# Side-chain requirements of a minibinder against an MXAN-0049 immunity protein

A loop phenylalanine, in a site rich in charged side chains, marked the surface studied here. The target was the Immunity MXAN-0049 protein domain-containing protein from Cystobacterineae, and the binder was a 65-residue minibinder. Every structure and effect described below was computed rather than measured, each effect resting on how a predicted interface was rated.

Target sequence: MMAKKYFQLADNVSIPGRWELGHPGDARGHEVDDPWMFREGHPVEVSQRFTVPIEEPGKALDFSLAGFSTPVVSASVANIFLEMAPKDVQLLPVDIHGPLDPYFILVATRLIRCIDDAASEEVLHWRPEDGRPEKVGQYRDVYGMRVDLAQVGNAQVFRTWGWSIALIVSEDIKQALERAKATGVKFTPV

Starting binder sequence: MIIELDRKEAVELAKKVLKKKGLDVANAGRFKVKYIKDGLEYTLRGYRDSRNDFWNVRSVIVKEV

Each step introduced substitutions into the template, meaning the best design up to that point, and was judged against it.

## Step 1. V11->T/N52->D/F54->Y

The V11->T/N52->D/F54->Y variant was predicted to bind far more avidly than the starting design and became the template. Binder loop residue N52 had only grazed the target, whereas D52 formed salt bridges with target R39 and K135. On the third strand, Y54 settled against target W163 and I165, where phenylalanine had made no lasting contact. Helix residue T11 stayed clear of the target. Charge pairing and aromatic packing plausibly helped, but the pose also shifted, and no substitution could be credited alone.

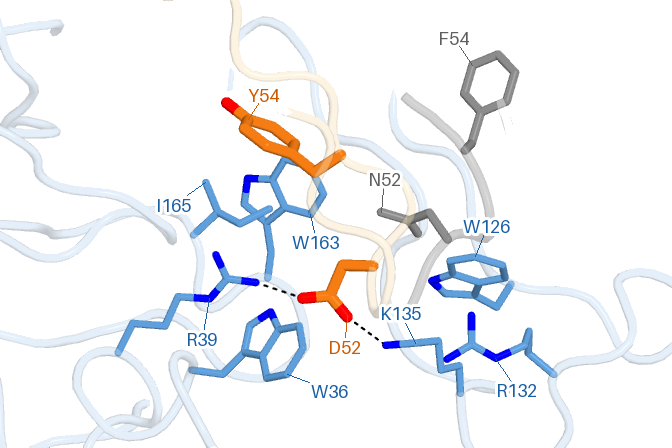
N52->D and F54->Y, with old side chains in gray, new ones in orange, and target residues including R39, K135, W163 and I165 in blue. The close-ups each come from a single predicted structure, whose polar contacts are dashed; the discussion ignores those that don't recur across predictions.

## Step 2. R30->L/R45->H/D52->W

R30->L/R45->H/D52->W was a large loss for predicted binding. R30, on the binder's first strand, had paired with target E31 and E55, and R45, on the second, with target E20 and E55. Their replacements kept none of these salt bridges. Binder W52 lay against target R39, W163 and I165 but gave up the aspartate's charge pairing. The added packing apparently could not repay the lost electrostatics.

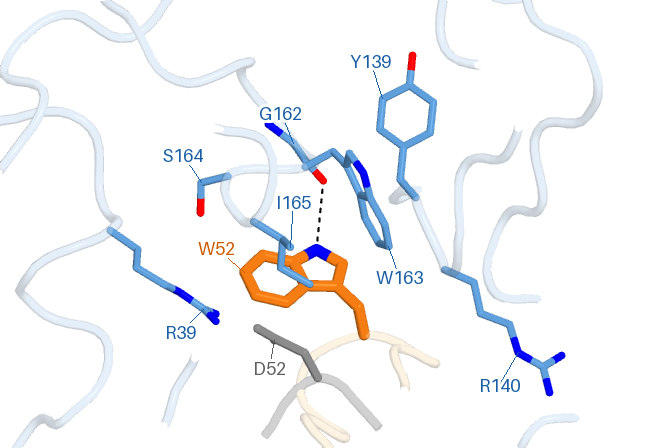
D52->W beside target R39, G162, W163 and I165.

## Step 3. K19->E/R45->K

For K19->E/R45->K, the computed change in binding was a large decrease. Binder helix position 19 made no lasting contact in either form. Binder K45 still paired with target E20 but exchanged target E55 for E56 as a salt-bridge partner. Arginine's broader charged group may have spanned this acidic patch better.

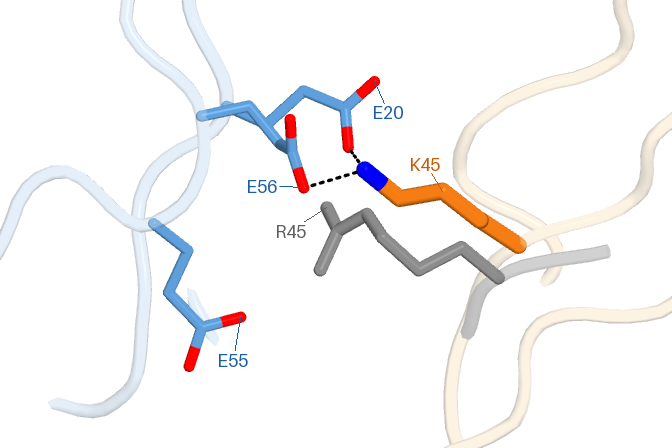
R45->K beside target E20, E55 and E56.

## Step 4. N56->D/V60->I

With N56->D/V60->I, predicted affinity rose, and both substitutions entered the template. Neither of these third-strand positions engaged the target steadily, before or after. Elsewhere, binder I2 gained packing against target P16, and binder E4 against target V13. The benefit may have been indirect, since local contacts did not explain it.

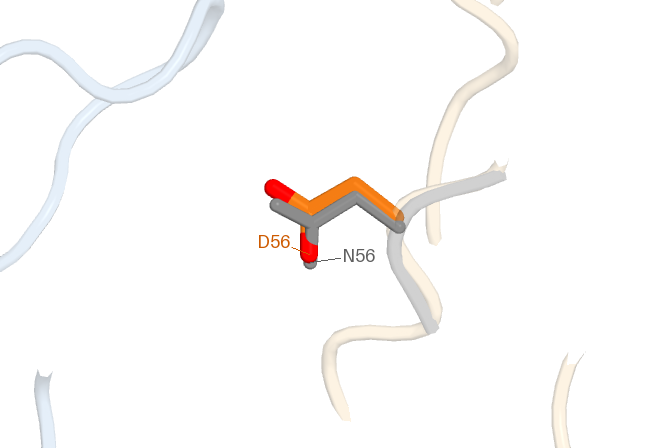
N56->D, with no target residue near enough to be drawn.

## Step 5. D49->E/R51->K

The D49->E/R51->K variant was expected to bind far less avidly than the template. On the binder's second strand, D49 had hydrogen-bonded to target W36, rested against W36 and F68, and paired with R39. The longer glutamate kept only the salt bridge. Binder loop residue R51 had engaged target W36, E40 and R132, whereas lysine found no stable partner. Both charges were conserved, suggesting that shape and reach mattered.

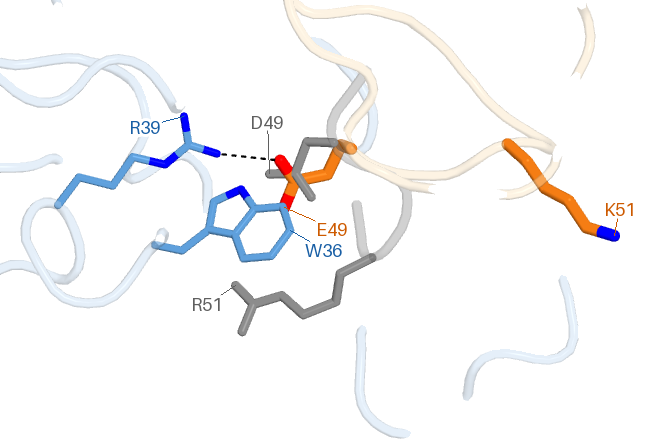
D49->E and R51->K near target W36 and R39, with the old binder superimposed on the new pose.

## Step 6. E4->Q/D52->E

E4->Q/D52->E was a loss for modelled binding. In the binder's N-terminal loop, neutral Q4 retained the hydrogen bond to target S14 but lost the salt bridge to target K186 and the packing against V13. Binder E52 still paired with target R39 and K135. The missing charge at position 4 was thus the likelier cause, although it was not tested alone.

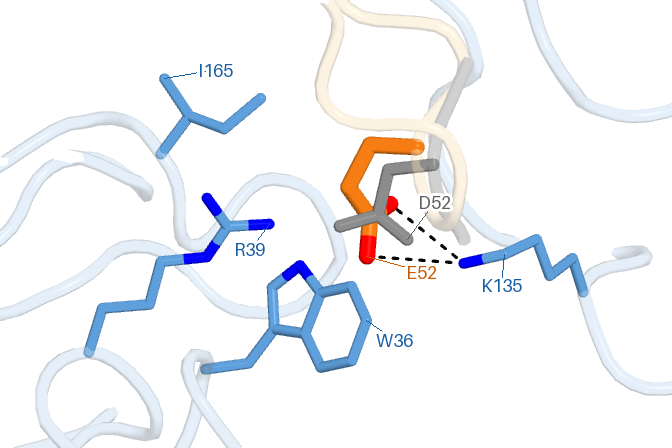
D52->E beside target W36, R39, K135 and I165.

## Step 7. Y47->L/R51->K

Y47->L/R51->K produced a large decrease in predicted binding. Y47, on the binder's second strand, had lain across target H23, G67 and F68 and hydrogen-bonded to the backbone of F68 and S69. Leucine, lacking the ring and hydroxyl, touched only F68. Because binder K51 this time preserved contacts with target W36, E40 and R132, suspicion fell mainly on removal of the tyrosine.

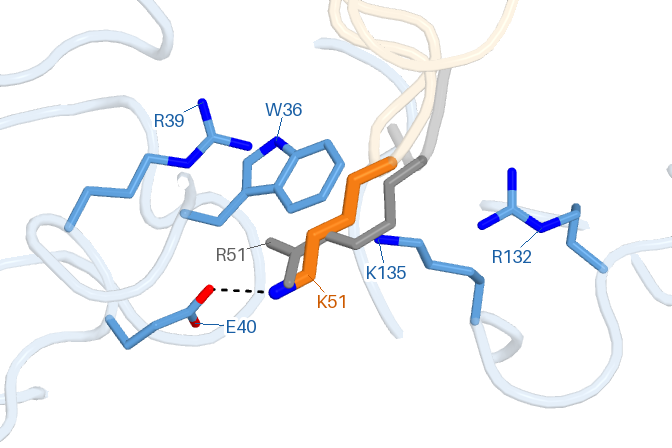
R51->K among target W36, R39, E40, R132 and K135.

## Step 8. K8->E/R58->N

For K8->E/R58->N, computed affinity fell sharply. R58, on the binder's third strand, had formed a salt bridge with target D11, which the short, neutral asparagine could not reproduce. On the helix, E8 still rested against target Y143. The pose shifted and the binder's N-terminal loop lost packing, consistent with R58 helping to hold the binder in register.

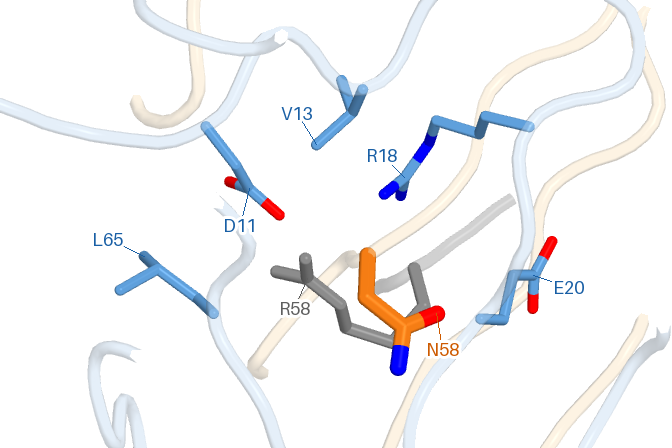
R58->N near target D11, V13 and R18.

## Step 9. I2->Q/S59->G

The I2->Q/S59->G variant was predicted to bind much less avidly than the template. Binder loop residue I2 had leaned on target S14 and P16, whereas glutamine only skimmed the surface. On the third strand, G59 lost the serine's hydrogen bond to target E20. Glycine may also have loosened the strand, given its flexible backbone.

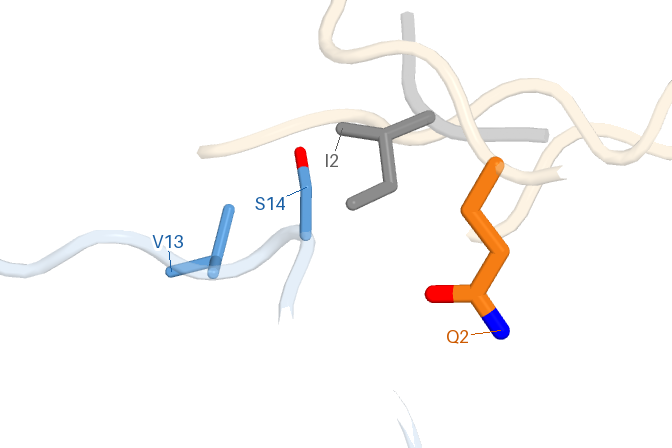
I2->Q near target V13 and S14, with the old binder superimposed on the new pose.

## Step 10. E4->I/R51->N

E4->I/R51->N was a large loss for predicted binding. These loop substitutions removed the charges that had paired with target K186 and E40, respectively. The variant could not be placed reliably on the target, so its contacts offered no firm explanation.

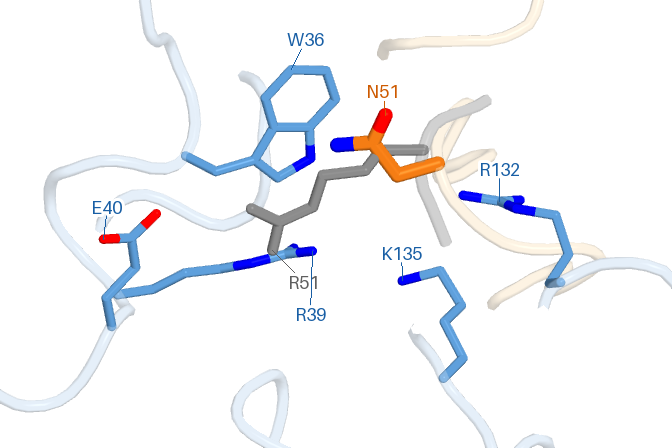
R51->N with target W36, R39, E40, R132 and K135.

## Step 11. K8->T/S50->T/R58->Q

For K8->T/S50->T/R58->Q, the modelled change in binding was a large decrease. Binder T8 lost the packing against target Y143, while loop position 50 remained peripheral. Binder Q58 kept a backbone hydrogen bond with target R18 but not the salt bridge to D11. As in step 8, the pose shifted, but the roles of positions 8 and 58 could not be separated.

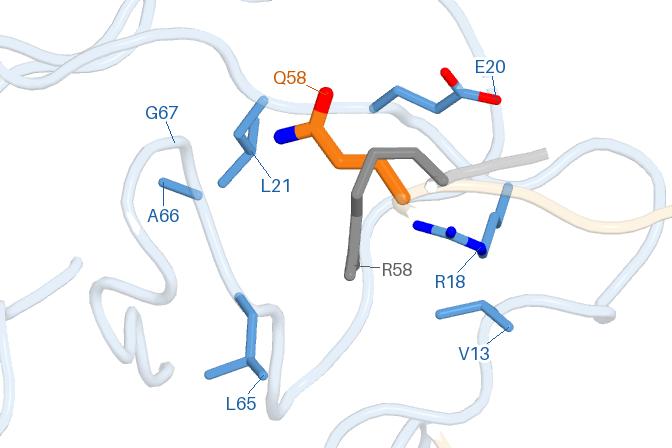
R58->Q near target V13, R18, E20 and L65.

## Step 12. D49->F/R58->K

With D49->F/R58->K, predicted affinity dropped steeply. Binder F49 touched target F68 but lost the hydrogen bond to W36 and the salt bridge to R39. Binder K58 maintained the pairing with target D11. The loss therefore seemed to arise mainly at position 49, where a hydrophobic ring could not supply the aspartate's polar interactions.

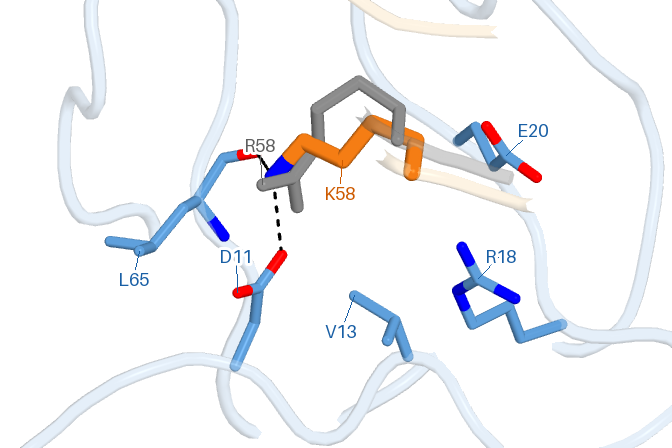
R58->K near target D11, V13 and R18.

## Step 13. K19->E/Y47->N

The K19->E/Y47->N variant was expected to bind less avidly than the template. Binder E19 again had no steady partner. Binder N47 hydrogen-bonded to target H23 but surrendered the tyrosine's contacts with target G67, F68 and S69. A small polar side chain appeared to compensate only partly for the ring.

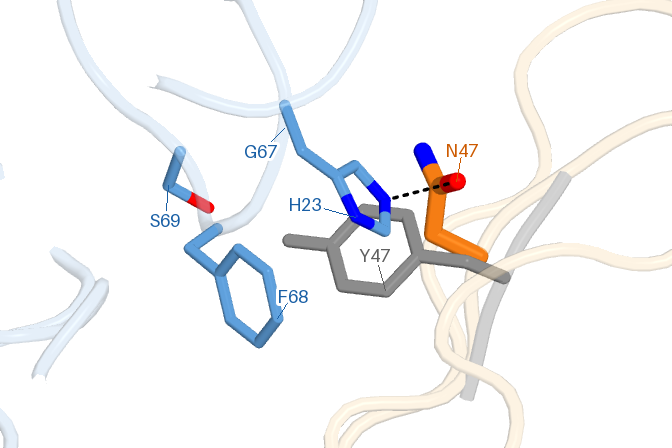
Y47->N beside target H23, G67, F68 and S69.

## Step 14. I2->Q/K19->E

I2->Q/K19->E was a gain for predicted binding and was carried into the template. Binder Q2 touched target S14 but no longer P16, E19 stayed off the interface, and binder E4 lost its hydrogen bond to S14. These contacts did not account for the improvement. The result did suggest that the losses in steps 3, 9 and 13 came from R45->K, S59->G and Y47->N.

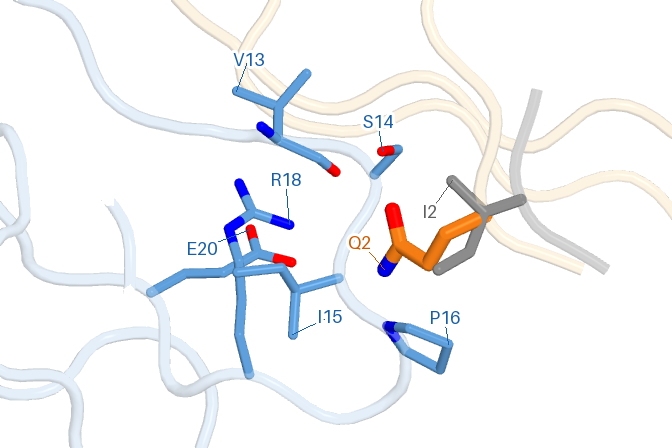
I2->Q near target V13, S14 and P16.

## Step 15. R30->K/D52->L/S59->R

R30->K/D52->L/S59->R brought a large decrease in computed binding. Binder K30 paired with target E55 instead of E31 and lost the hydrogen bond to H23. Binder L52 traded its salt bridges for packing against target W163 and I165, much as tryptophan had. Binder R59 paired with target E20 but approached the like charge of target R18. Any of these changes could have contributed.

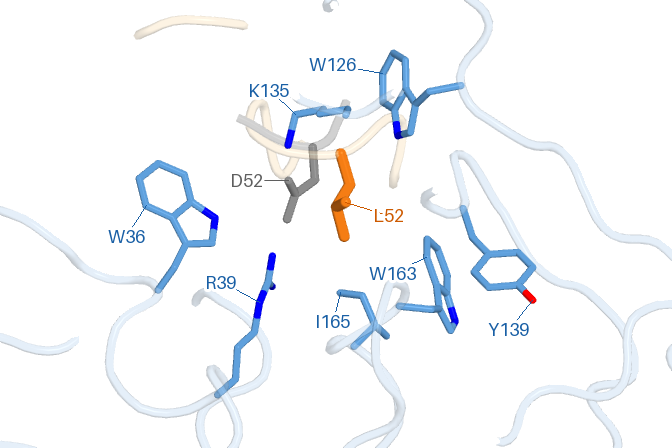
D52->L among target R39, K135, W163 and I165.

## Step 16. Y47->L/I61->Y

For Y47->L/I61->Y, modelled affinity fell far below that of the template. Binder L47 touched target H23 and F68 but lost the contact with G67 and the hydrogen bond to the F68 backbone. Third-strand position 61 made no lasting contact in either form, which strengthened the case for tyrosine at 47.

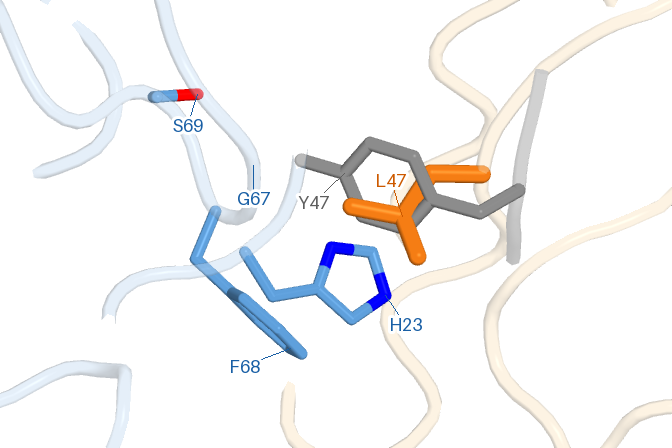
Y47->L beside target H23, G67, F68 and S69.

## Step 17. R7->Q/R30->P

The R7->Q/R30->P variant was predicted to bind far less avidly than the template. Binder helix residue R7 had paired with target D141, hydrogen-bonded to the V142 backbone and lain against Y143 and W163. Binder R30 had engaged target H23 and E31. Neither replacement held a steady contact, and proline may additionally have distorted the first strand.

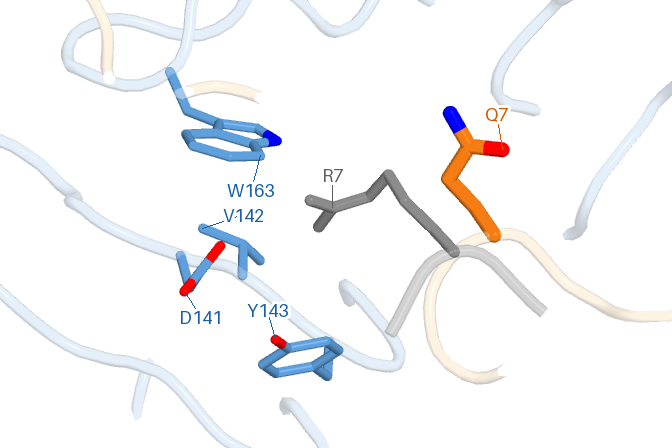
R7->Q near target D141, V142, Y143 and W163.

## The final design and the target's preferences

The best design came from step 14 and was predicted to bind far better than the start. It carried I2->Q/V11->T/K19->E/N52->D/F54->Y/N56->D/V60->I.

Final binder sequence: MQIELDRKEATELAKKVLEKKGLDVANAGRFKVKYIKDGLEYTLRGYRDSRDDYWDVRSIIVKEV

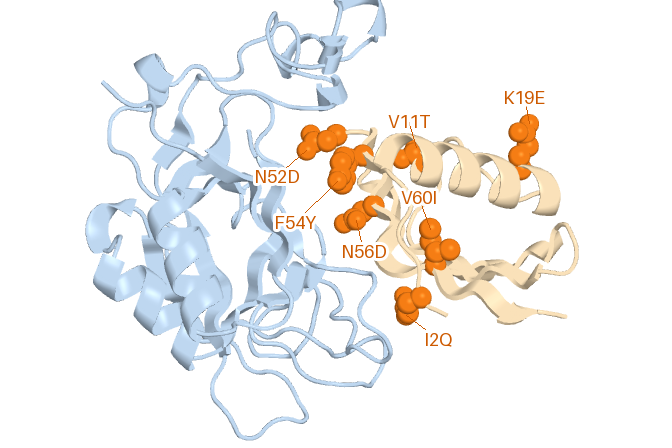
The final complex, with the target in pale blue, the binder in pale orange and side chains that differ from the start as orange spheres.

The predictions favored matched charges around aromatic contacts, although substitutions were always combined and individual roles remained inferences. Tyrosine suited binder position 47, against the target's F68 loop, and position 54, against target W163 and I165. Aspartate suited positions 49 and 52, facing target R39 together with W36 and K135, respectively, and glutamate at 4 met target K186. Arginines at binder positions 7, 30, 45, 51 and 58 answered target D141, E31, E20, E40 and D11, in that order. Binder K8 and S59 added support at target Y143 and E20.

The predictions disfavored neutral or hydrophobic replacements for the paired charges, a smaller side chain at 47, and glycine or proline in the strands. Even variants carrying lysine for arginine or glutamate for aspartate fared worse, suggesting that this surface rewarded side-chain geometry as well as charge.